Researcher: The target is a helicase domain-containing protein, with this sequence: MKNALVTVLSAMGERLVWLPEYDKVAAWLSDNNGKGLLLFGNCGRGKSLITRYAIPMLLRKFANRIVTVVDCGAQDVCIDEVLKRKFIALDDIGVEVDRVEFGTRRNVVVEIVNKVQDNPDRMVIASSNLSGEGIKERYGDRIYDRIKYLCYRVAFNGNSLRK

The starting minibinder is: SVLDEIKEKLEEFKKNGSAEFSFEEPGGNSITFSFSGDLSPEDLLLIVEAYLYAYIGYEDQEEFDREVEEVREFLKSL

Predicted starting complex, target first:
């Protein structure tokens, strides 16, 4: 799993500087014990490339898992369609806009976290540029505690990638 | 087609030692995939699989599987 992750990430960017964060992702890919994954932090060190492209392809290839990728900043995310999927990757949580449907405020991240909480055969993978405190402020204590319970967390803090 | 472009780039890599191709994400950002260095057939296929997955997406798994198999067979011919 680690060699496959290195190969994909190296092809998708400039010369890769392998970081301890990438080892944690590779370890999660090899043995996640049913936990999802949260990549977070203020440094753009490939979190979105991992979440949108590398993990979904690697889980498809090596675990036969079809991951549905959601760009949280995109137009027209359909919450009801996303909720039908078992394996969901949420890119850039924190930037999504709450939707009002039938007089009810809905948030795709909150609903997926709650769905995965209630259904242990589901999994969420997420990336965010927010800190842990930022995620807590965005979603509140209850949802943040659920994210911490459901996900293995990898902090992406530090200097920019070296070449 | 996407497959024809991929095959051309794989031949370019075998001939010149490098090749690259790219696509635009929704929102206009460009993602570039590069073939360079000593890449095994397995490594080449992994990179192509990542590109095809990004291009086709998860929603048409039968098309994805067909195209990956076609590239796998093409790599045997290089």
């Amino acid at each position: 799993m680690k060699n496959a992750l290195v190969t994909v990430l190296s092809a998708m960017g400039e010369r890769l500087v392998w970081l301890p964060e990438y080892d944690k992702v590779a370890a999660w890919l090899s043995d996640n014990n049913g936990k999802g994954l949260l990549l977070f932090g203020n440094c753009g060190r490939g979190k979105s490339l991992i979440t949108r492209y590398a993990i979904p392809m690697l889980l498809r290839k090596f675990a036969n898992r079809i991951v549905t990728v959601v760009d949280c900043g995109a137009q027209d995310v359909c919450i009801d369609e996303v909720l039908k999927r078992k394996f969901i990757a949420l890119d850039d949580i924190g930037v999504e806009v709450d939707r009002v449907e039938f007089g009810t405020r809905r948030n795709v991240v909150v609903e997926i976290v709650n769905k995965v909480q209630d259904n242990p055969d589901r999994m969420v993978i997420a990336s965010s540029n927010l800190s842990g405190e930022g995620i807590k402020e965005r979603y509140g204590d209850r949802i943040y505690d659920r994210i911490k319970y459901l996900c293995y967390r990898v902090a992406f803090n530090g200097n920019s990638l070296r070449k | 087609s996407v497959l024809d472009e991929i095959k051309e780039k794989l031949e370019e890599f075998k001939k010149n030692g490098s090749a690259e191709f790219s696509f635009e994400e929704p929102g206009g950002n460009s993602i570039t995939f590069s073939f360079s260095g000593d890449l095994s057939p397995e490594d080449l296929l992994l990179i192509v699989e990542a590109y095809l997955y990004a291009y086709i997406g998860y929603e048409d798994q039968e098309e994805f599987d067909r195209e990956v198999e076609e590239v796998r067979e093409f790599l045997k011919s290089l």

Modeller: All structures and effects here are computed predictions, not measurements.

Researcher: Does mutating the binder from E to D at position 25 lose or gain predicted affinity?

Modeller: Neither, so the starting sequence remains the working design. The shorter acid keeps a hydrogen bond to target Y53 but gives up packing against it and the salt bridge to target R52. Binder F23 also leaves that tyrosine. These losses apparently cost little.

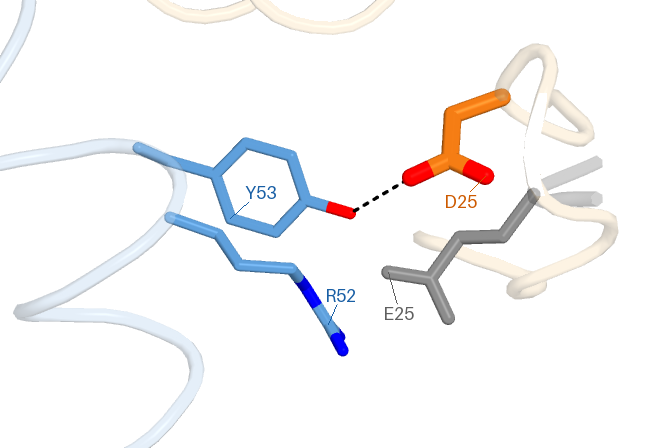
E to D at position 25 beside target R52 and Y53, with the old side chain gray, the new one orange and target residues blue. These views use one predicted model apiece and draw its polar contacts as dashes; the discussion ignores those that don't recur across predictions.

Researcher: Does A to V at position 50 sacrifice binding strength?

Modeller: No, predicted strength improves, and this becomes the working design. The alanine, in the binder's second helix, touches target V8. Valine keeps that contact and reaches target M57, probably filling spare hydrophobic space. Binder Y53 and F64 also settle against target R60.

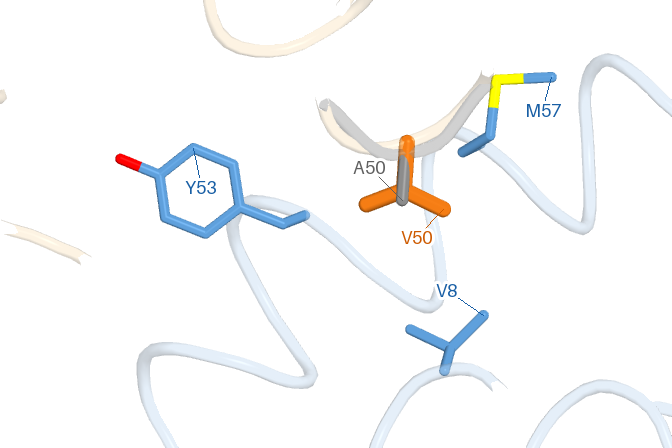
A to V at position 50, with target V8, Y53 and M57.

Researcher: Would L to K at position 46, with Y to F at position 53, disrupt binding?

Modeller: Yes, predicted binding is severely disrupted, and the mutant has no reliable placement. In the second helix, binder L46 rests on target A4, T7, V8 and K61, and binder Y53 on target P56, M57 and R60. A lysine could repel target K61, while phenylalanine removes a hydroxyl. Either may contribute, and neither is kept.

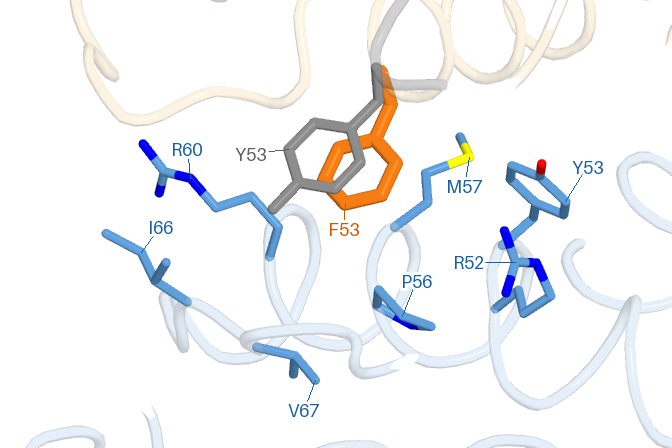
Y to F at position 53, with nearby target residues including P56, M57 and R60.

Researcher: How does E to R at position 49, with D to A at position 65, compare with the working design?

Modeller: It is predicted to underperform by far, with no dependable pose. Binder E49, in the second helix, lies against target M57 and forms a salt bridge with K61. Binder D65, in the third, pairs with target R60. Reversing one charge and removing the other plausibly spoils the match to this basic patch, though their effects can't be separated.

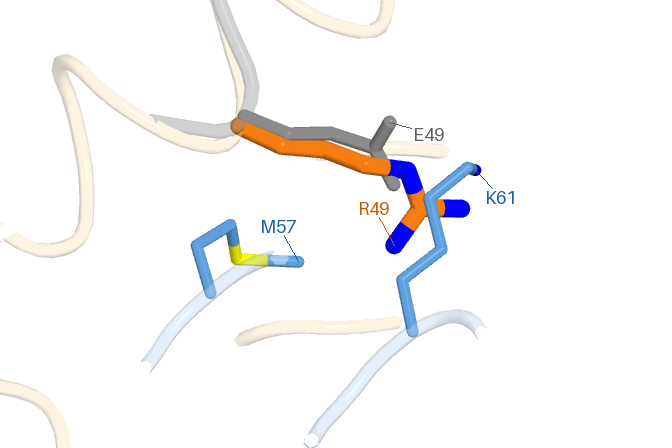
E to R at position 49 near target M57 and K61, with the mutant laid onto the earlier design's pose.

Researcher: Is affinity lost or gained with L to H at position 46 and Y to V at position 58?

Modeller: Predicted affinity is lost, and the pose becomes uncertain. Histidine puts a polar ring where leucine meets target A4, T7, V8 and K61. Valine may be too short to replace binder Y58, which reaches from a loop to target V69. The cause could be either, and both are dropped.

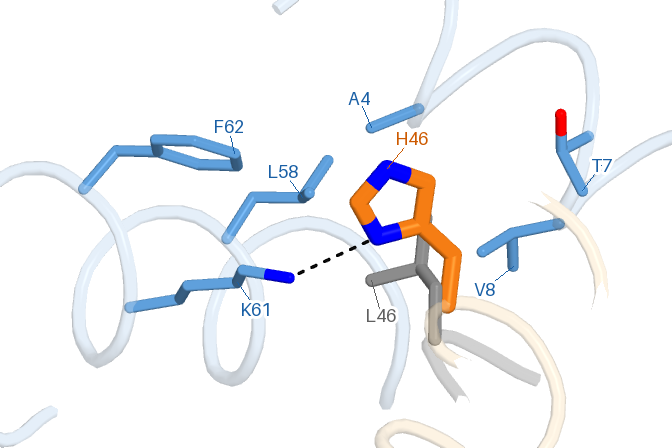
L to H at position 46, with nearby target residues including A4, T7, V8 and K61.

Researcher: Does L to I at position 46 alone sacrifice strength?

Modeller: No, predicted strength is preserved, and the working design stays as it is. Isoleucine touches only target K61, giving up A4, T7 and V8, and binder Y53 loses target M57. This suggests leucine's wider packing isn't essential.

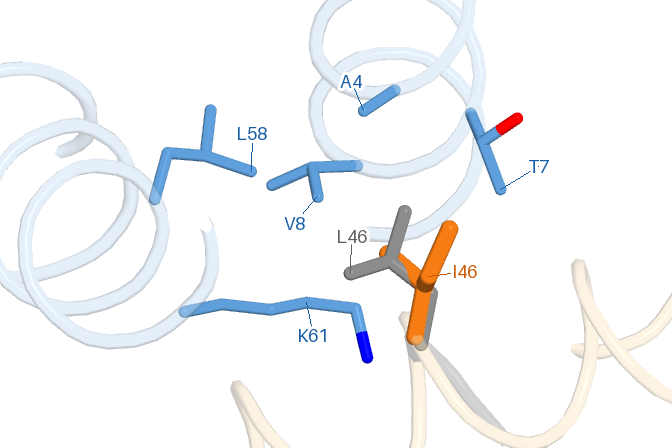
L to I at position 46, with nearby target residues including A4, T7, V8 and K61.

Researcher: Would I to S at position 31, with I to M at position 47, disrupt binding?

Modeller: Yes, modelled binding suffers badly, and no convincing pose emerges. Binder I31, on the second strand, covers target L49 and Y53, while binder I47, in the second helix, sits against target T7 and A11. Serine sheds hydrophobic surface, and methionine is longer and more flexible. Either could loosen the fit, so both isoleucines stay.

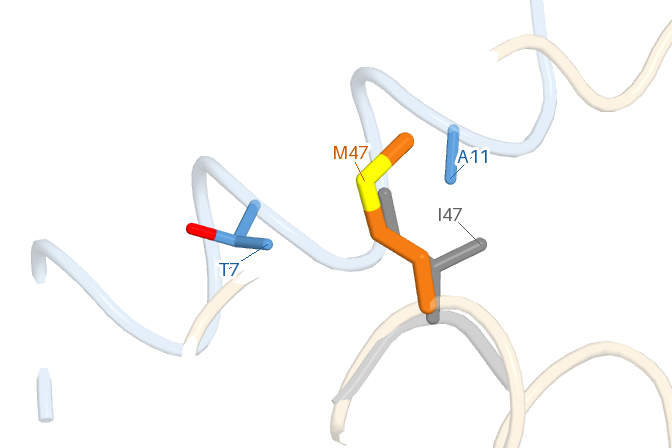
I to M at position 47, with target T7 and A11.

Researcher: Evaluate Y to W at position 53 against the working design.

Modeller: It is predicted to outperform it, and is carried forward. Tryptophan meets the same target residues as tyrosine, P56, M57 and R60, and binder V50 now also touches target M12. The larger ring probably covers this largely nonpolar surface more fully.

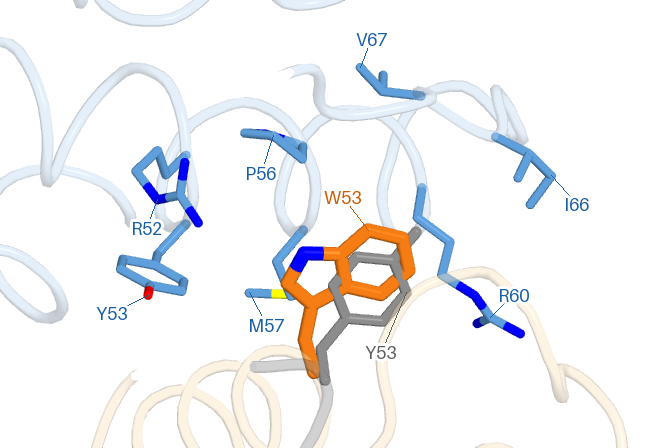
Y to W at position 53, with nearby target residues including P56, M57 and R60.

Researcher: Do I to T at position 31 and A to S at position 54 lose or gain affinity?

Modeller: They lose predicted affinity, so neither is kept. The pose shifts. Threonine still touches target Y53 and adds a hydrogen bond to it, but loses target L49. Serine, in the second helix, leaves target Y53 to contact V69 and hydrogen-bond to its backbone. Binder W53 gains target I66, but binder F23, V50 and Q61 lose target Y53, M12 and I66, respectively. The new hydrogen bonds seemingly don't repay the lost packing.

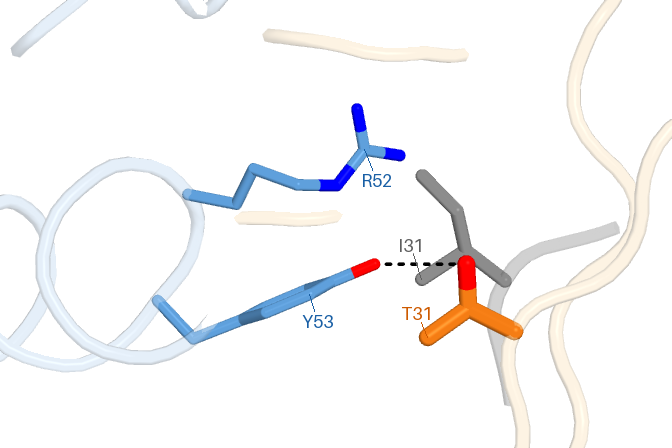
I to T at position 31 near target R52 and Y53, with the old binder laid onto the new pose.

Researcher: Does D to Q at position 43, with L to D at position 46, sacrifice strength?

Modeller: No, computed strength improves, and both enter the working design. Glutamine, in the second helix, touches target T7 as the aspartate did. D46 trades leucine's packing for a salt bridge with target K61. Binder W53 gains a hydrogen bond to the backbone of target R52 and contact with target Y53, and binder Y58 meets target V69. Charge pairing would fit all the results at 46, including the tolerated loss of packing with isoleucine, but D46 isn't isolated here.

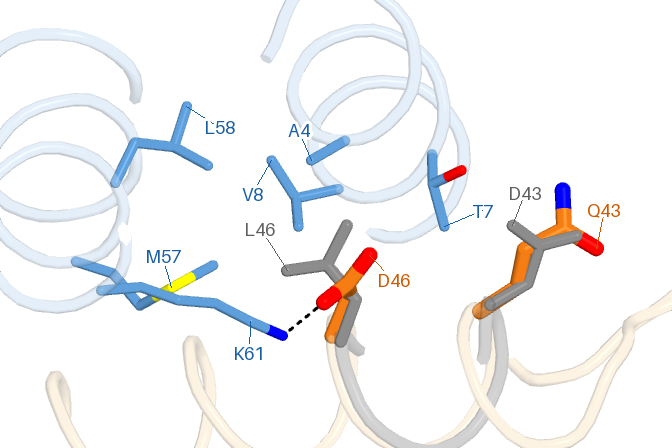
D to Q at position 43 and L to D at position 46, with nearby target residues including T7 and K61.

Researcher: Would I to Y at position 47 disrupt binding?

Modeller: Yes, the predicted disruption is large, leaving no trustworthy pose, so isoleucine stays. It fits against target T7 and A11, small residues on a helix that probably leave too little room for an aromatic ring. The earlier methionine mutant is consistent with a tight site, although it carries a second mutation.

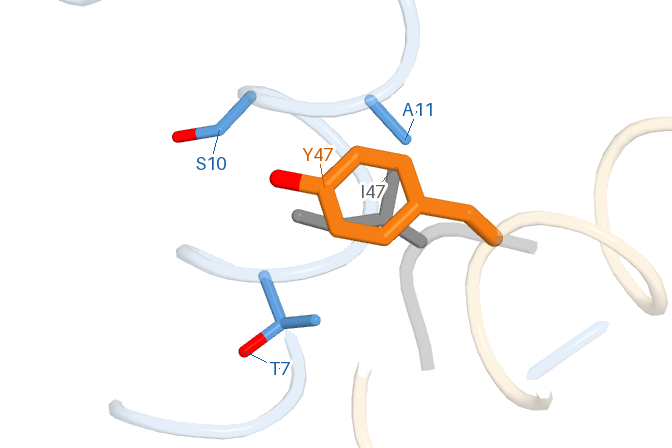
I to Y at position 47, with target T7, S10 and A11.

Researcher: How does F to Y at position 23, with E to Y at position 25, compare?

Modeller: It is expected to fall far short of the working design, and its placement is unresolved. On the first strand, binder F23 only grazes target Y53, while E25 hydrogen-bonds to that ring, lies against it and pairs with target R52. Since aspartate is tolerated without the salt bridge, losing that bridge is an unlikely full explanation. Added bulk or lost negative charge may matter. Neither tyrosine is kept.

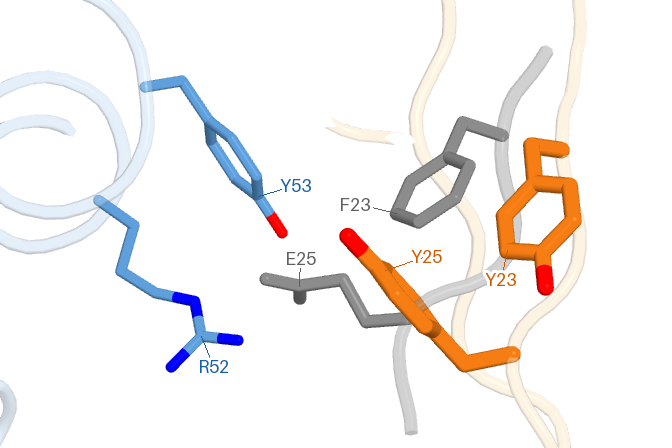
F to Y at position 23 and E to Y at position 25 near target R52 and Y53, with the mutant laid onto the earlier design's pose.

Researcher: Is affinity lost or gained with L to I at position 10 and Q to I at position 61?

Modeller: Predicted affinity is gained, and both are carried forward. Position 10, in the first helix, has no lasting target contact with either residue. In the third helix, I61 keeps glutamine's packing on target R60 and I66 but drops its hydrogen bond to R60, and binder W53 loses contact with that arginine. A nonpolar side chain may better suit target I66 and the arginine's hydrocarbon stem, though position 10 could contribute indirectly.

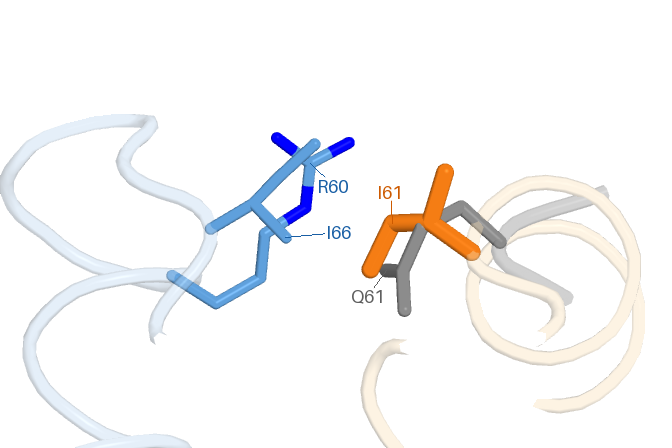
Q to I at position 61, with target R60 and I66.

Researcher: Does F to Y at position 64 sacrifice strength?

Modeller: No, predicted strength improves, and the working design takes the tyrosine. Both rings lie against target R60 from the third helix. The hydroxyl might suit these charged surroundings, but no new contact explains the gain.

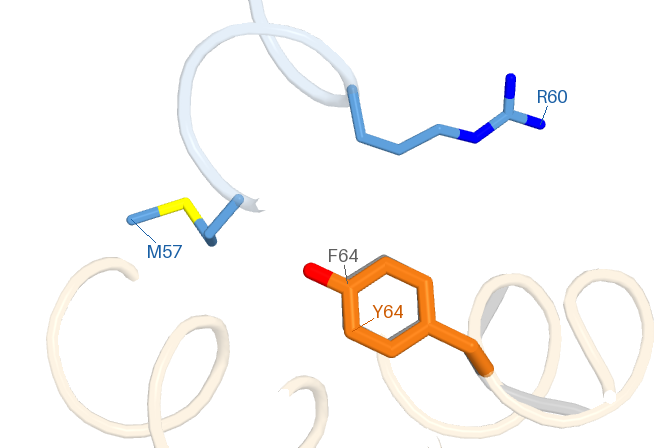
F to Y at position 64, with target M57 and R60.

Researcher: Would N to R at position 29 disrupt binding?

Modeller: No, predicted binding looks undisturbed, and without a gain asparagine stays. Neither residue holds a consistent target contact from this spot on the second strand. Binder I31 loses contact with target Y53, at little apparent cost.

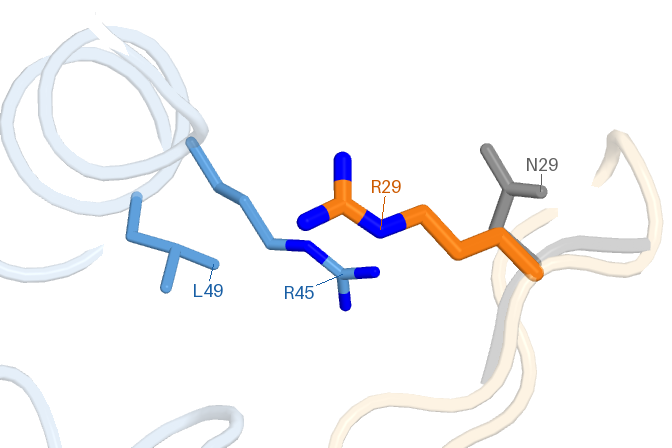
N to R at position 29, with target R45 and L49.

Researcher: Which design is best overall?

Modeller: The one carrying I10, Q43, D46, V50, W53, I61 and Y64. It is predicted to bind far better than the start, with a confidently modelled interface.

Its sequence is: SVLDEIKEKIEEFKKNGSAEFSFEEPGGNSITFSFSGDLSPEQLLDIVEVYLWAYIGYEDIEEYDREVEEVREFLKSL

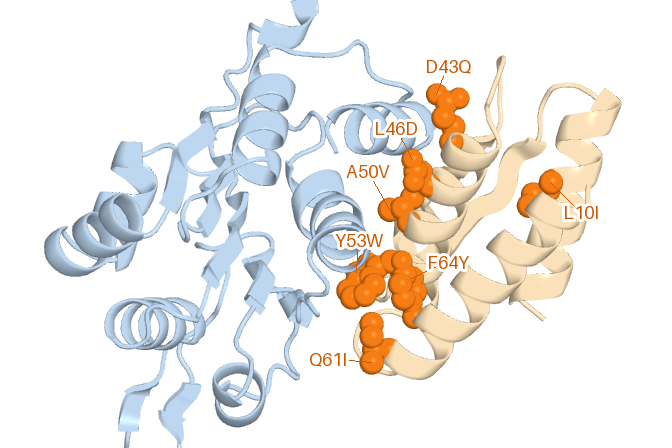
The final complex, with the target pale blue, the binder pale orange and side chains that differ from the start as orange spheres.

Researcher: What does this target want from a binder?

Modeller: The predictions favor a hydrophobic centre on the second helix: I47 against target T7 and A11, valine at 50 against target V8, M12, Y53 and M57, and tryptophan at 53 over target Y53, P56 and M57. Beside it, binder I31 covers target L49 and Y53, binder F33 meets target M12, and binder T32 and S34 form backbone hydrogen bonds with target G13 and A11.

Around that centre, acids face the target's basic residues: binder D46 and E49 at K61, D65 at R60, and E25 at R52, where aspartate also serves. Binder I61 and Y64 add packing on target R60, and binder Y58 covers target T68 and V69.

The predictions disfavor an aromatic ring at 47. Less certainly, because the evidence comes from paired mutations, they disfavor positive charge at 46 or 49, small polar residues at 31, and tyrosines together at 23 and 25.